The target is a bacterial ATP-binding protein, or possibly one domain of it. Its site is mostly strands and neighboring loops, which a 74-residue minibinder meets with its first and third helices.

Target sequence: MTVSLADVLIHIDETLSAEDRSDVEGLLRDVEGVVSVHNPEDRPHLTLVGYRPDVTDAGTLLQGIRAKGVHAQMVGL

Starting binder: HPPPTLEELKRLFNQLHREAFDVVEKLVGESKTEEEAMRKFRKYVEGFAEKYGVSREDVERLGKLIIWALFLFQ

Backbone model:
Amino acid sequence: MTVSLADVLIHIDETLSAEDRSDVEGLLRDVEGVVSVHNPEDRPHLTLVGYRPDVTDAGTLLQGIRAKGVHAQMVGL
Amino acid sequence: HPPPTLEELKRLFNQLHREAFDVVEKLVGESKTEEEAMRKFRKYVEGFAEKYGVSREDVERLGKLIIWALFLFQ
Repeated sequence: MTVSLADVLIHIDETLSAEDRSDVEGLLRDVEGVVSVHNPEDRPHLTLVGYRPDVTDAGTLLQGIRAKGVHAQMVGL
Repeated sequence: HPPPTLEELKRLFNQLHREAFDVVEKLVGESKTEEEAMRKFRKYVEGFAEKYGVSREDVERLGKLIIWALFLFQ
């Protein structure tokens, strides 16, 4: 079976602690339709999110992150 | 192949993202341009698509996204 994947890569301006990055990952994983969250340790400002585009969208994900009070943008848009 | 459960899908996508990021990061480090890195990544596309059950187009888009980010945020 071939599964369609939508991806967004989000950049957060702030240098967040490991605890704050874990909180952001948890927030994203709690969004219905999100199937993957990856914040590489050597790229702490970048978070890769895989999601189902029939359930959610990149704007919703970005809004959720910004509600934490950080400056975040989608990469490549 | 039988359809994956939701848990299996999440596990596979997390693994896909980790592996693809690692591969692309290595290729970017060996490349002078985004085009060179993408040319090298295309050799992995079929393998990723087959292993993780995603389309080749989705894998190519993922690789391009990571390449752009790594060149932009060196």

Every structure and binding outcome here is predicted, not measured. Each variant is made from the incumbent, the best design so far, and judged against it. Mutations are always in the binder.

Is binding impaired by R61L, which replaces a third-helix arginine that grazes target L5?

Result: Yes, predicted binding is impaired. Leucine finds no lasting contact, and this peripheral spot may prefer a polar side chain.

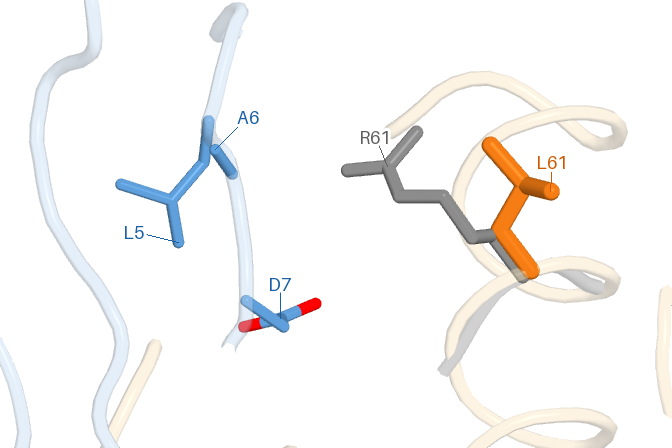
R61L, with the old side chain in gray, the new one in orange, and target L5, A6 and D7 in blue. Dashes in these pictures mark polar contacts in a single prediction; the discussion ignores those that don't recur across predictions.

Loop residue V54 brushes target T2 and V3. In which direction does V54L push binding?

Result: Sharply downward, in the prediction. Leucine loses even those light contacts, which hardly explains so large a drop.

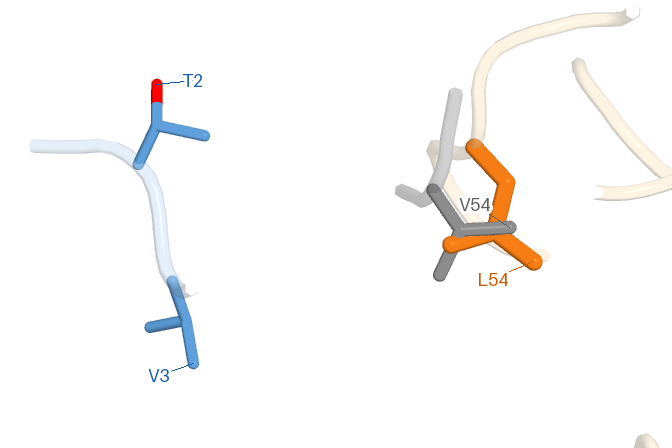
V54L beside target T2 and V3.

F13 rests on target V3, L5 and V35, with a backbone hydrogen bond to S36, while A69 meets target L9. Does F13W with A69V weaken or strengthen the association?

Result: It greatly weakens the modelled association, and the binder cannot be reliably placed. Either larger side chain might crowd the interface.

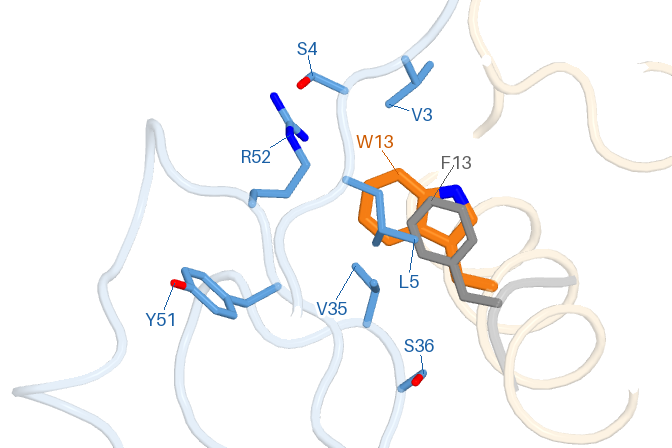
F13W among target V3, L5, V35 and S36.

D58, in the third helix, lies against target L5 and hydrogen-bonds to its backbone. What would you anticipate from D58Y?

Result: A predicted improvement, making this the incumbent. Tyrosine presses against target D7 and hydrogen-bonds to it. A neutral donor plausibly suits that acidic neighborhood better than another carboxylate.

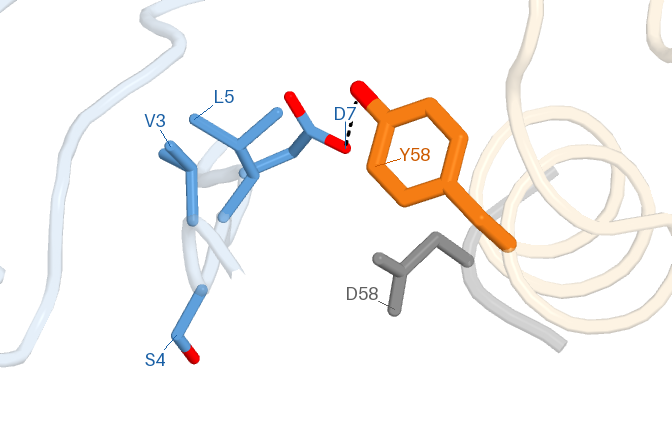
D58Y near target L5 and D7.

Farther along that helix, L65 covers target D7, V8 and L9. Would L65M make a stronger or weaker binder?

Result: Weaker, as computed. Methionine reaches the same residues, so the contacts leave the loss unexplained.

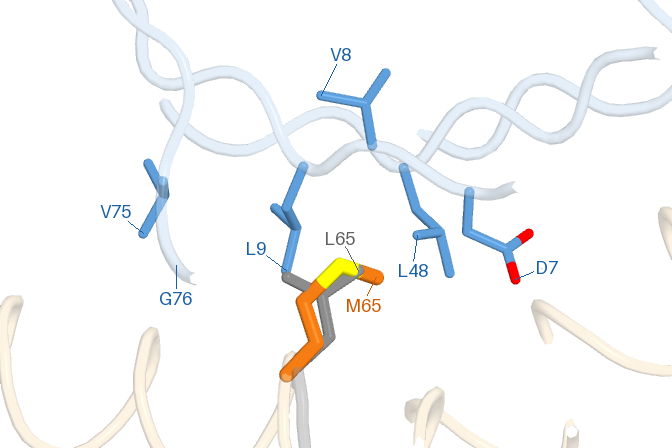
L65M facing target D7, V8 and L9.

First-helix H17 hydrogen-bonds to target D7 and S36 and touches L48, while F73, near the binder's end, lies on target H11, L46 and V75. Would H17A with F73Y strengthen the grip?

Result: Yes, predicted binding strengthens, and both mutations carry forward. A17 only skims target S36, H38 and L48, and Y73 keeps the old ring's partners. Binder N14 trades its hydrogen bond to target S36 for one to R29, and binder Y58 gains target A6. Removing histidine may let the helix settle, but neither mutation is tested alone.

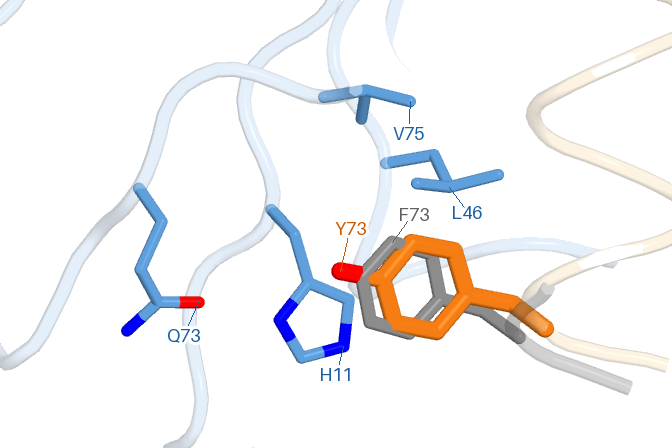
F73Y with target H11, L46, Q73 and V75.

F21, in the first helix, nestles against target H38, P40 and R43. Is binding impaired by F21Y?

Result: Yes, severely, in the model. The ring keeps H38 and P40 but loses R43, and binder E25 loses its salt bridge to that arginine. The added hydroxyl may displace it.

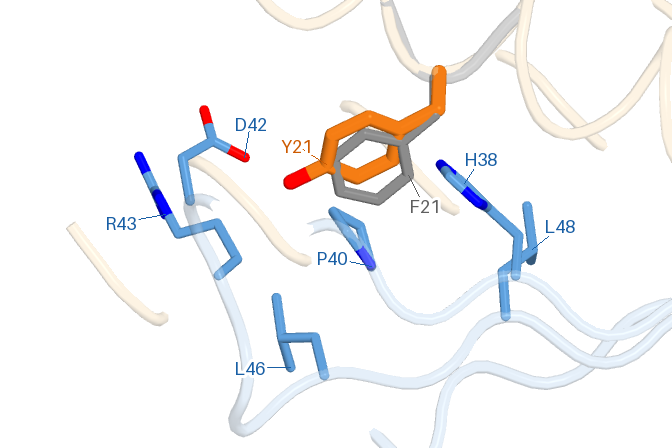
F21Y beside target H38, P40 and R43.

In the incumbent, R61 hydrogen-bonds to the backbone of target L5. Which way does R61E push binding?

Result: Nowhere; predicted binding stays about level, and the incumbent stands. Glutamate makes no stable contact, suggesting that the bond is dispensable.

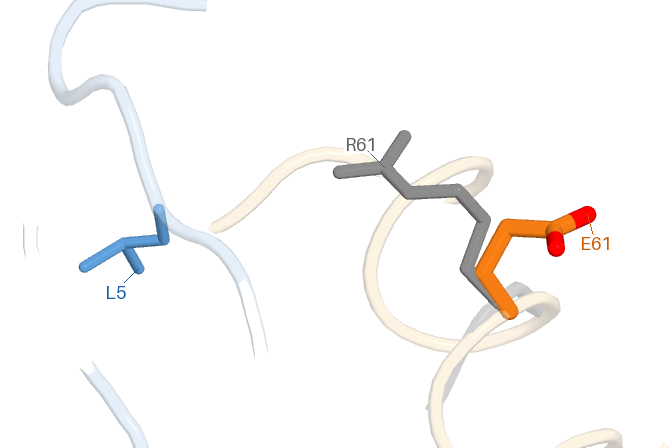
R61E near target L5.

First-helix R18 leans on target H38. Does R18A weaken or strengthen the association?

Result: Neither, by prediction, and it is not kept. Alanine still meets H38, so the long, charged side chain probably adds little.

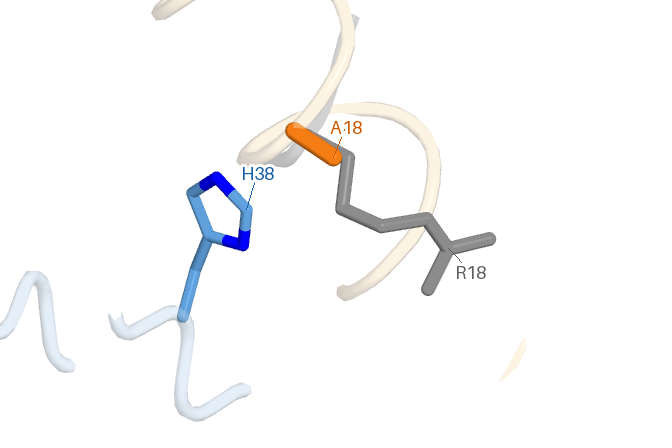
R18A next to target H38.

What would you expect from L65F, at the leucine lying across target D7, V8 and L9?

Result: A steep predicted decline, with no dependable bound arrangement. The rigid phenyl ring may be too large for this space.

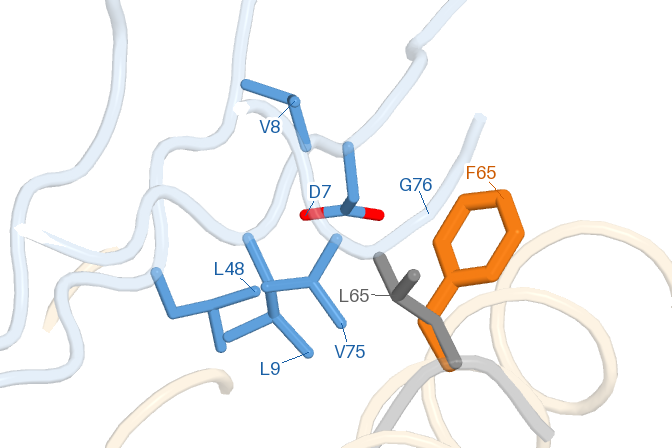
L65F with target D7, V8 and L9.

N14 touches target S36 and hydrogen-bonds to R29 and the V37 backbone. Would you call N14Q stronger or weaker?

Result: Neither; computed binding is comparable, and asparagine stays. Glutamine retains the S36 and V37 contacts without the R29 bond, which therefore seems optional.

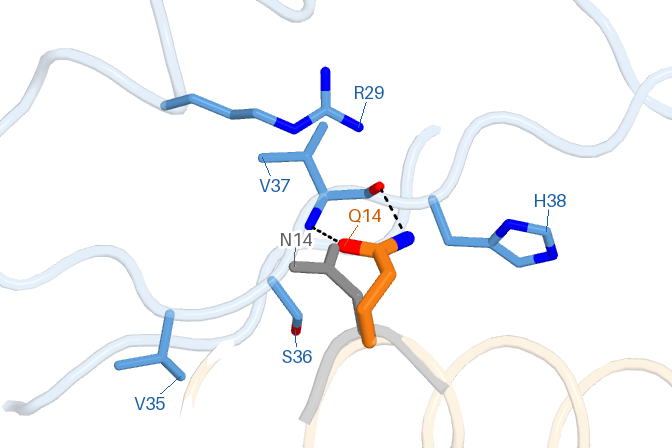
N14Q near target R29, S36 and V37.

Third-helix L62 sits against target D7 and L48. Would L62D tighten the grip?

Result: No, the predicted grip is far weaker. Aspartate makes a backbone hydrogen bond with D7 but leaves L48 and brings two negative charges together. Binder R61 gains a salt bridge to target D7 and binder A69 reaches target L46, while binder N14 and Y58 lose their bonds to target R29 and D7, respectively. Repulsion and lost nonpolar packing probably outweigh the gains.

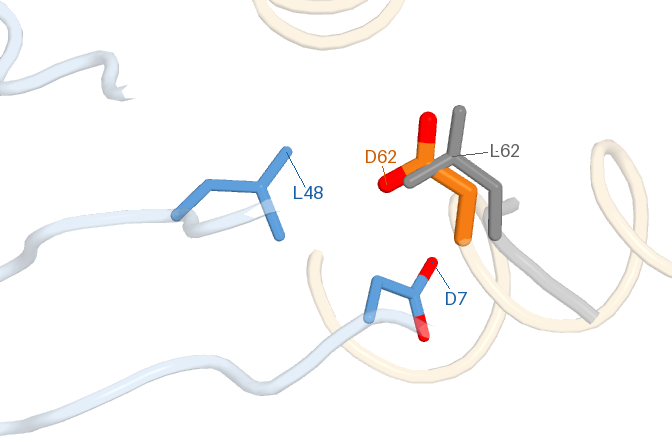
L62D facing target D7 and L48.

Does binding suffer with N14R, which replaces the asparagine contacting target R29, S36 and V37?

Result: Yes, modelled binding suffers. Arginine still touches S36 but loses the hydrogen bonds, and its positive charge lies near R29, which likely repels it.

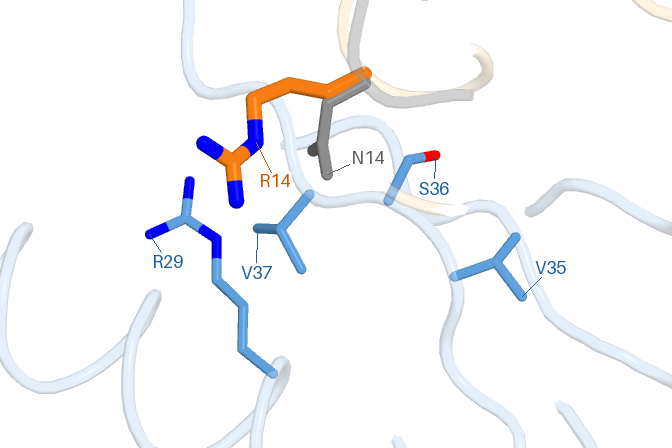
N14R beside target R29, S36 and V37.

First-helix F13 now rests on target L5 and V35. Where does F13M move binding?

Result: Upward, in the prediction, and this variant becomes the incumbent. Methionine keeps only V35, so the contacts do not explain the gain. Perhaps a flexible chain fits more easily than a ring.

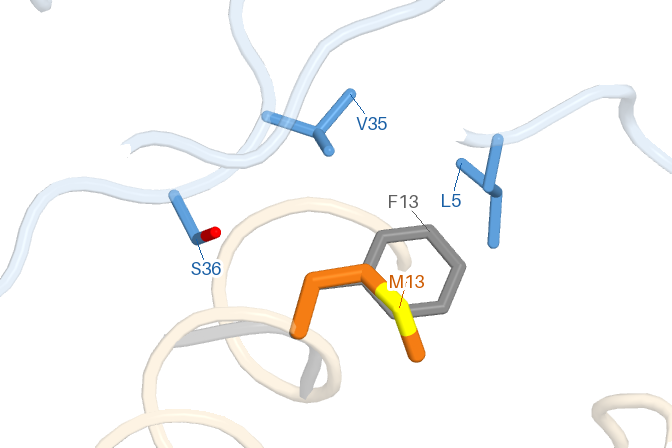
F13M with target L5, V35 and S36.

L65 covers target D7, V8 and L9, and W68, a turn away, meets target G76. Does L65H with W68Q weaken or strengthen the association?

Result: Neither, as modelled, so the incumbent holds. H65 touches and hydrogen-bonds to target D7, while Q68 just brushes G76. Binder Y58 loses its own bond to D7, but binder V54 gains target L5, and binder A69 gains target L9 and L46. These changes may cancel out.

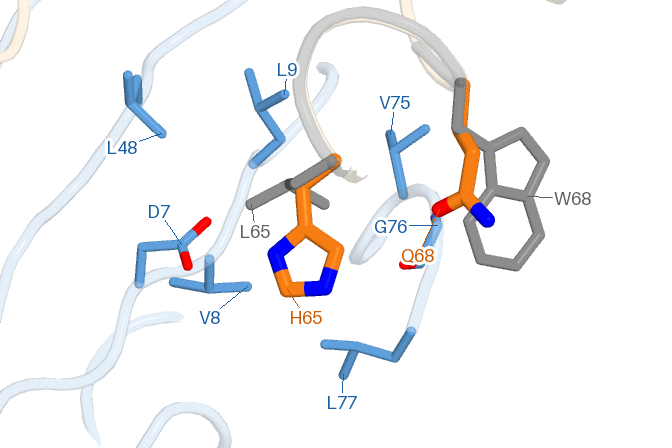
L65H and W68Q near target D7, V8, L9 and G76.

A17 skims target S36, H38 and L48, while Y58 lies along target L5, A6 and D7, hydrogen-bonding to the last. What do you anticipate from A17L with Y58F?

Result: A large predicted decline. L17 presses on target S36, H38, L48 and V49, and F58 keeps its packing without the hydrogen bond. Binder M13 and A69 gain target L5 and L9, respectively. Crowding at 17, the missing hydroxyl at 58, or both could be responsible.

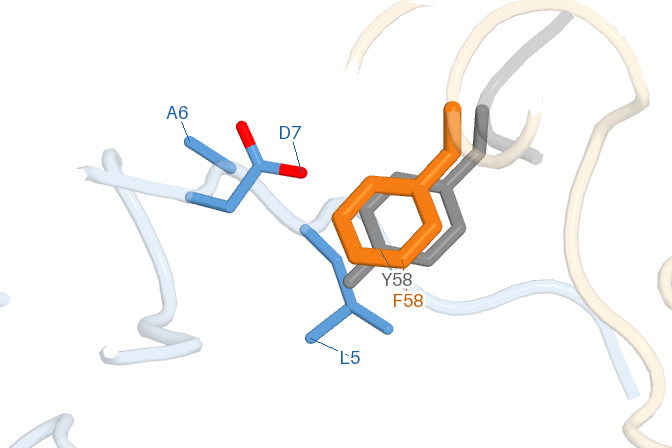
Y58F beside target L5, A6 and D7.

N14 now hydrogen-bonds to target R29 and the backbones of V35 and V37, and touches S36. Is N14D a stronger or weaker binder?

Result: Neither; the prediction is much the same, and the mutation is left behind. Aspartate forms a salt bridge with R29 and keeps S36 and V37, perhaps offsetting the lost V35 bond.

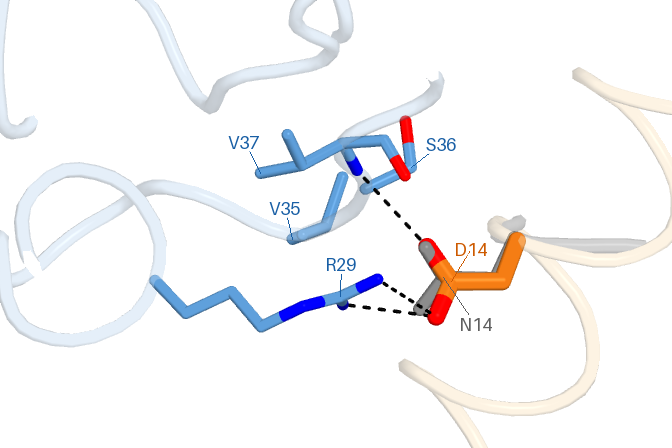
N14D among target R29, V35, S36 and V37.

M13 touches target V35, while Y73 lies on target H11, L46 and V75 and makes a backbone hydrogen bond to R43. Would M13Y with Y73G strengthen the grip?

Result: No, the computed grip weakens. Y13 reaches target L5 and V35, but G73 holds no persistent contact. Losing the ring at 73 is a plausible cause, though its effect cannot be separated from the change at 13.

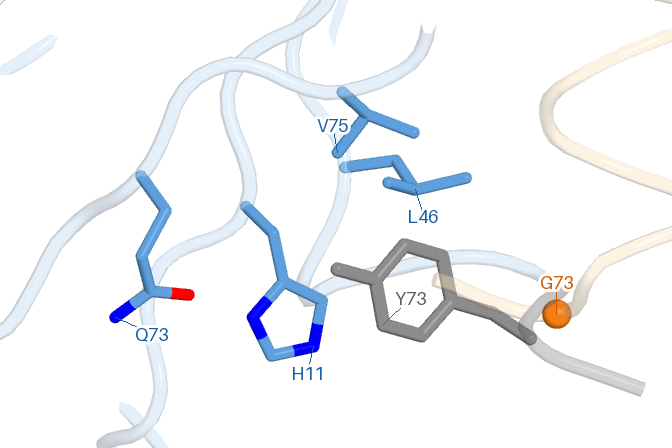
Y73G with target H11, L46, Q73 and V75.

The best design overall carries F13M, H17A, D58Y and F73Y, and is predicted to bind far better than the start.

Final binder: HPPPTLEELKRLMNQLAREAFDVVEKLVGESKTEEEAMRKFRKYVEGFAEKYGVSREYVERLGKLIIWALFLYQ

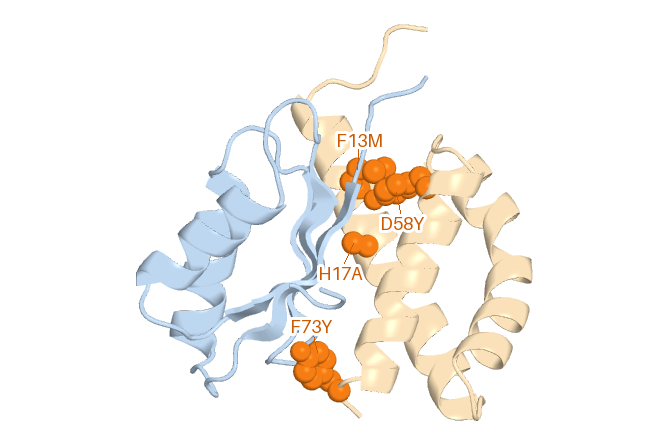
The final complex, with the target in pale blue, the binder in pale orange and the side chains that differ from the start as orange spheres.

What, then, does this target want? Along the binder's first helix, the predictions favor methionine at 13 against target V35, and phenylalanine at 21 against target H38, P40 and R43, with binder E25 pairing with that arginine. Position 14 accepts asparagine, glutamine or aspartate, each bonding to the target's V37 backbone.

Along the third helix, they favor tyrosine at 58 bonding to target D7, leucine at 62 over target D7 and L48, and leucine at 65 over target D7 to L9, although histidine there is tolerated alongside W68Q. A small residue at 17 and an aromatic ring at 73, covering target H11, L46 and V75, also appear favored, but that evidence comes only from paired mutations. Position 18 tolerates alanine, and 61 tolerates glutamate.

The predictions disfavor setting like charges together, as with aspartate at 62 by target D7 or arginine at 14 by target R29. They also disfavor tyrosine at 21, leucine at 54 or 61, and methionine or phenylalanine at 65. On this surface, a close fit seems to matter more than added bulk.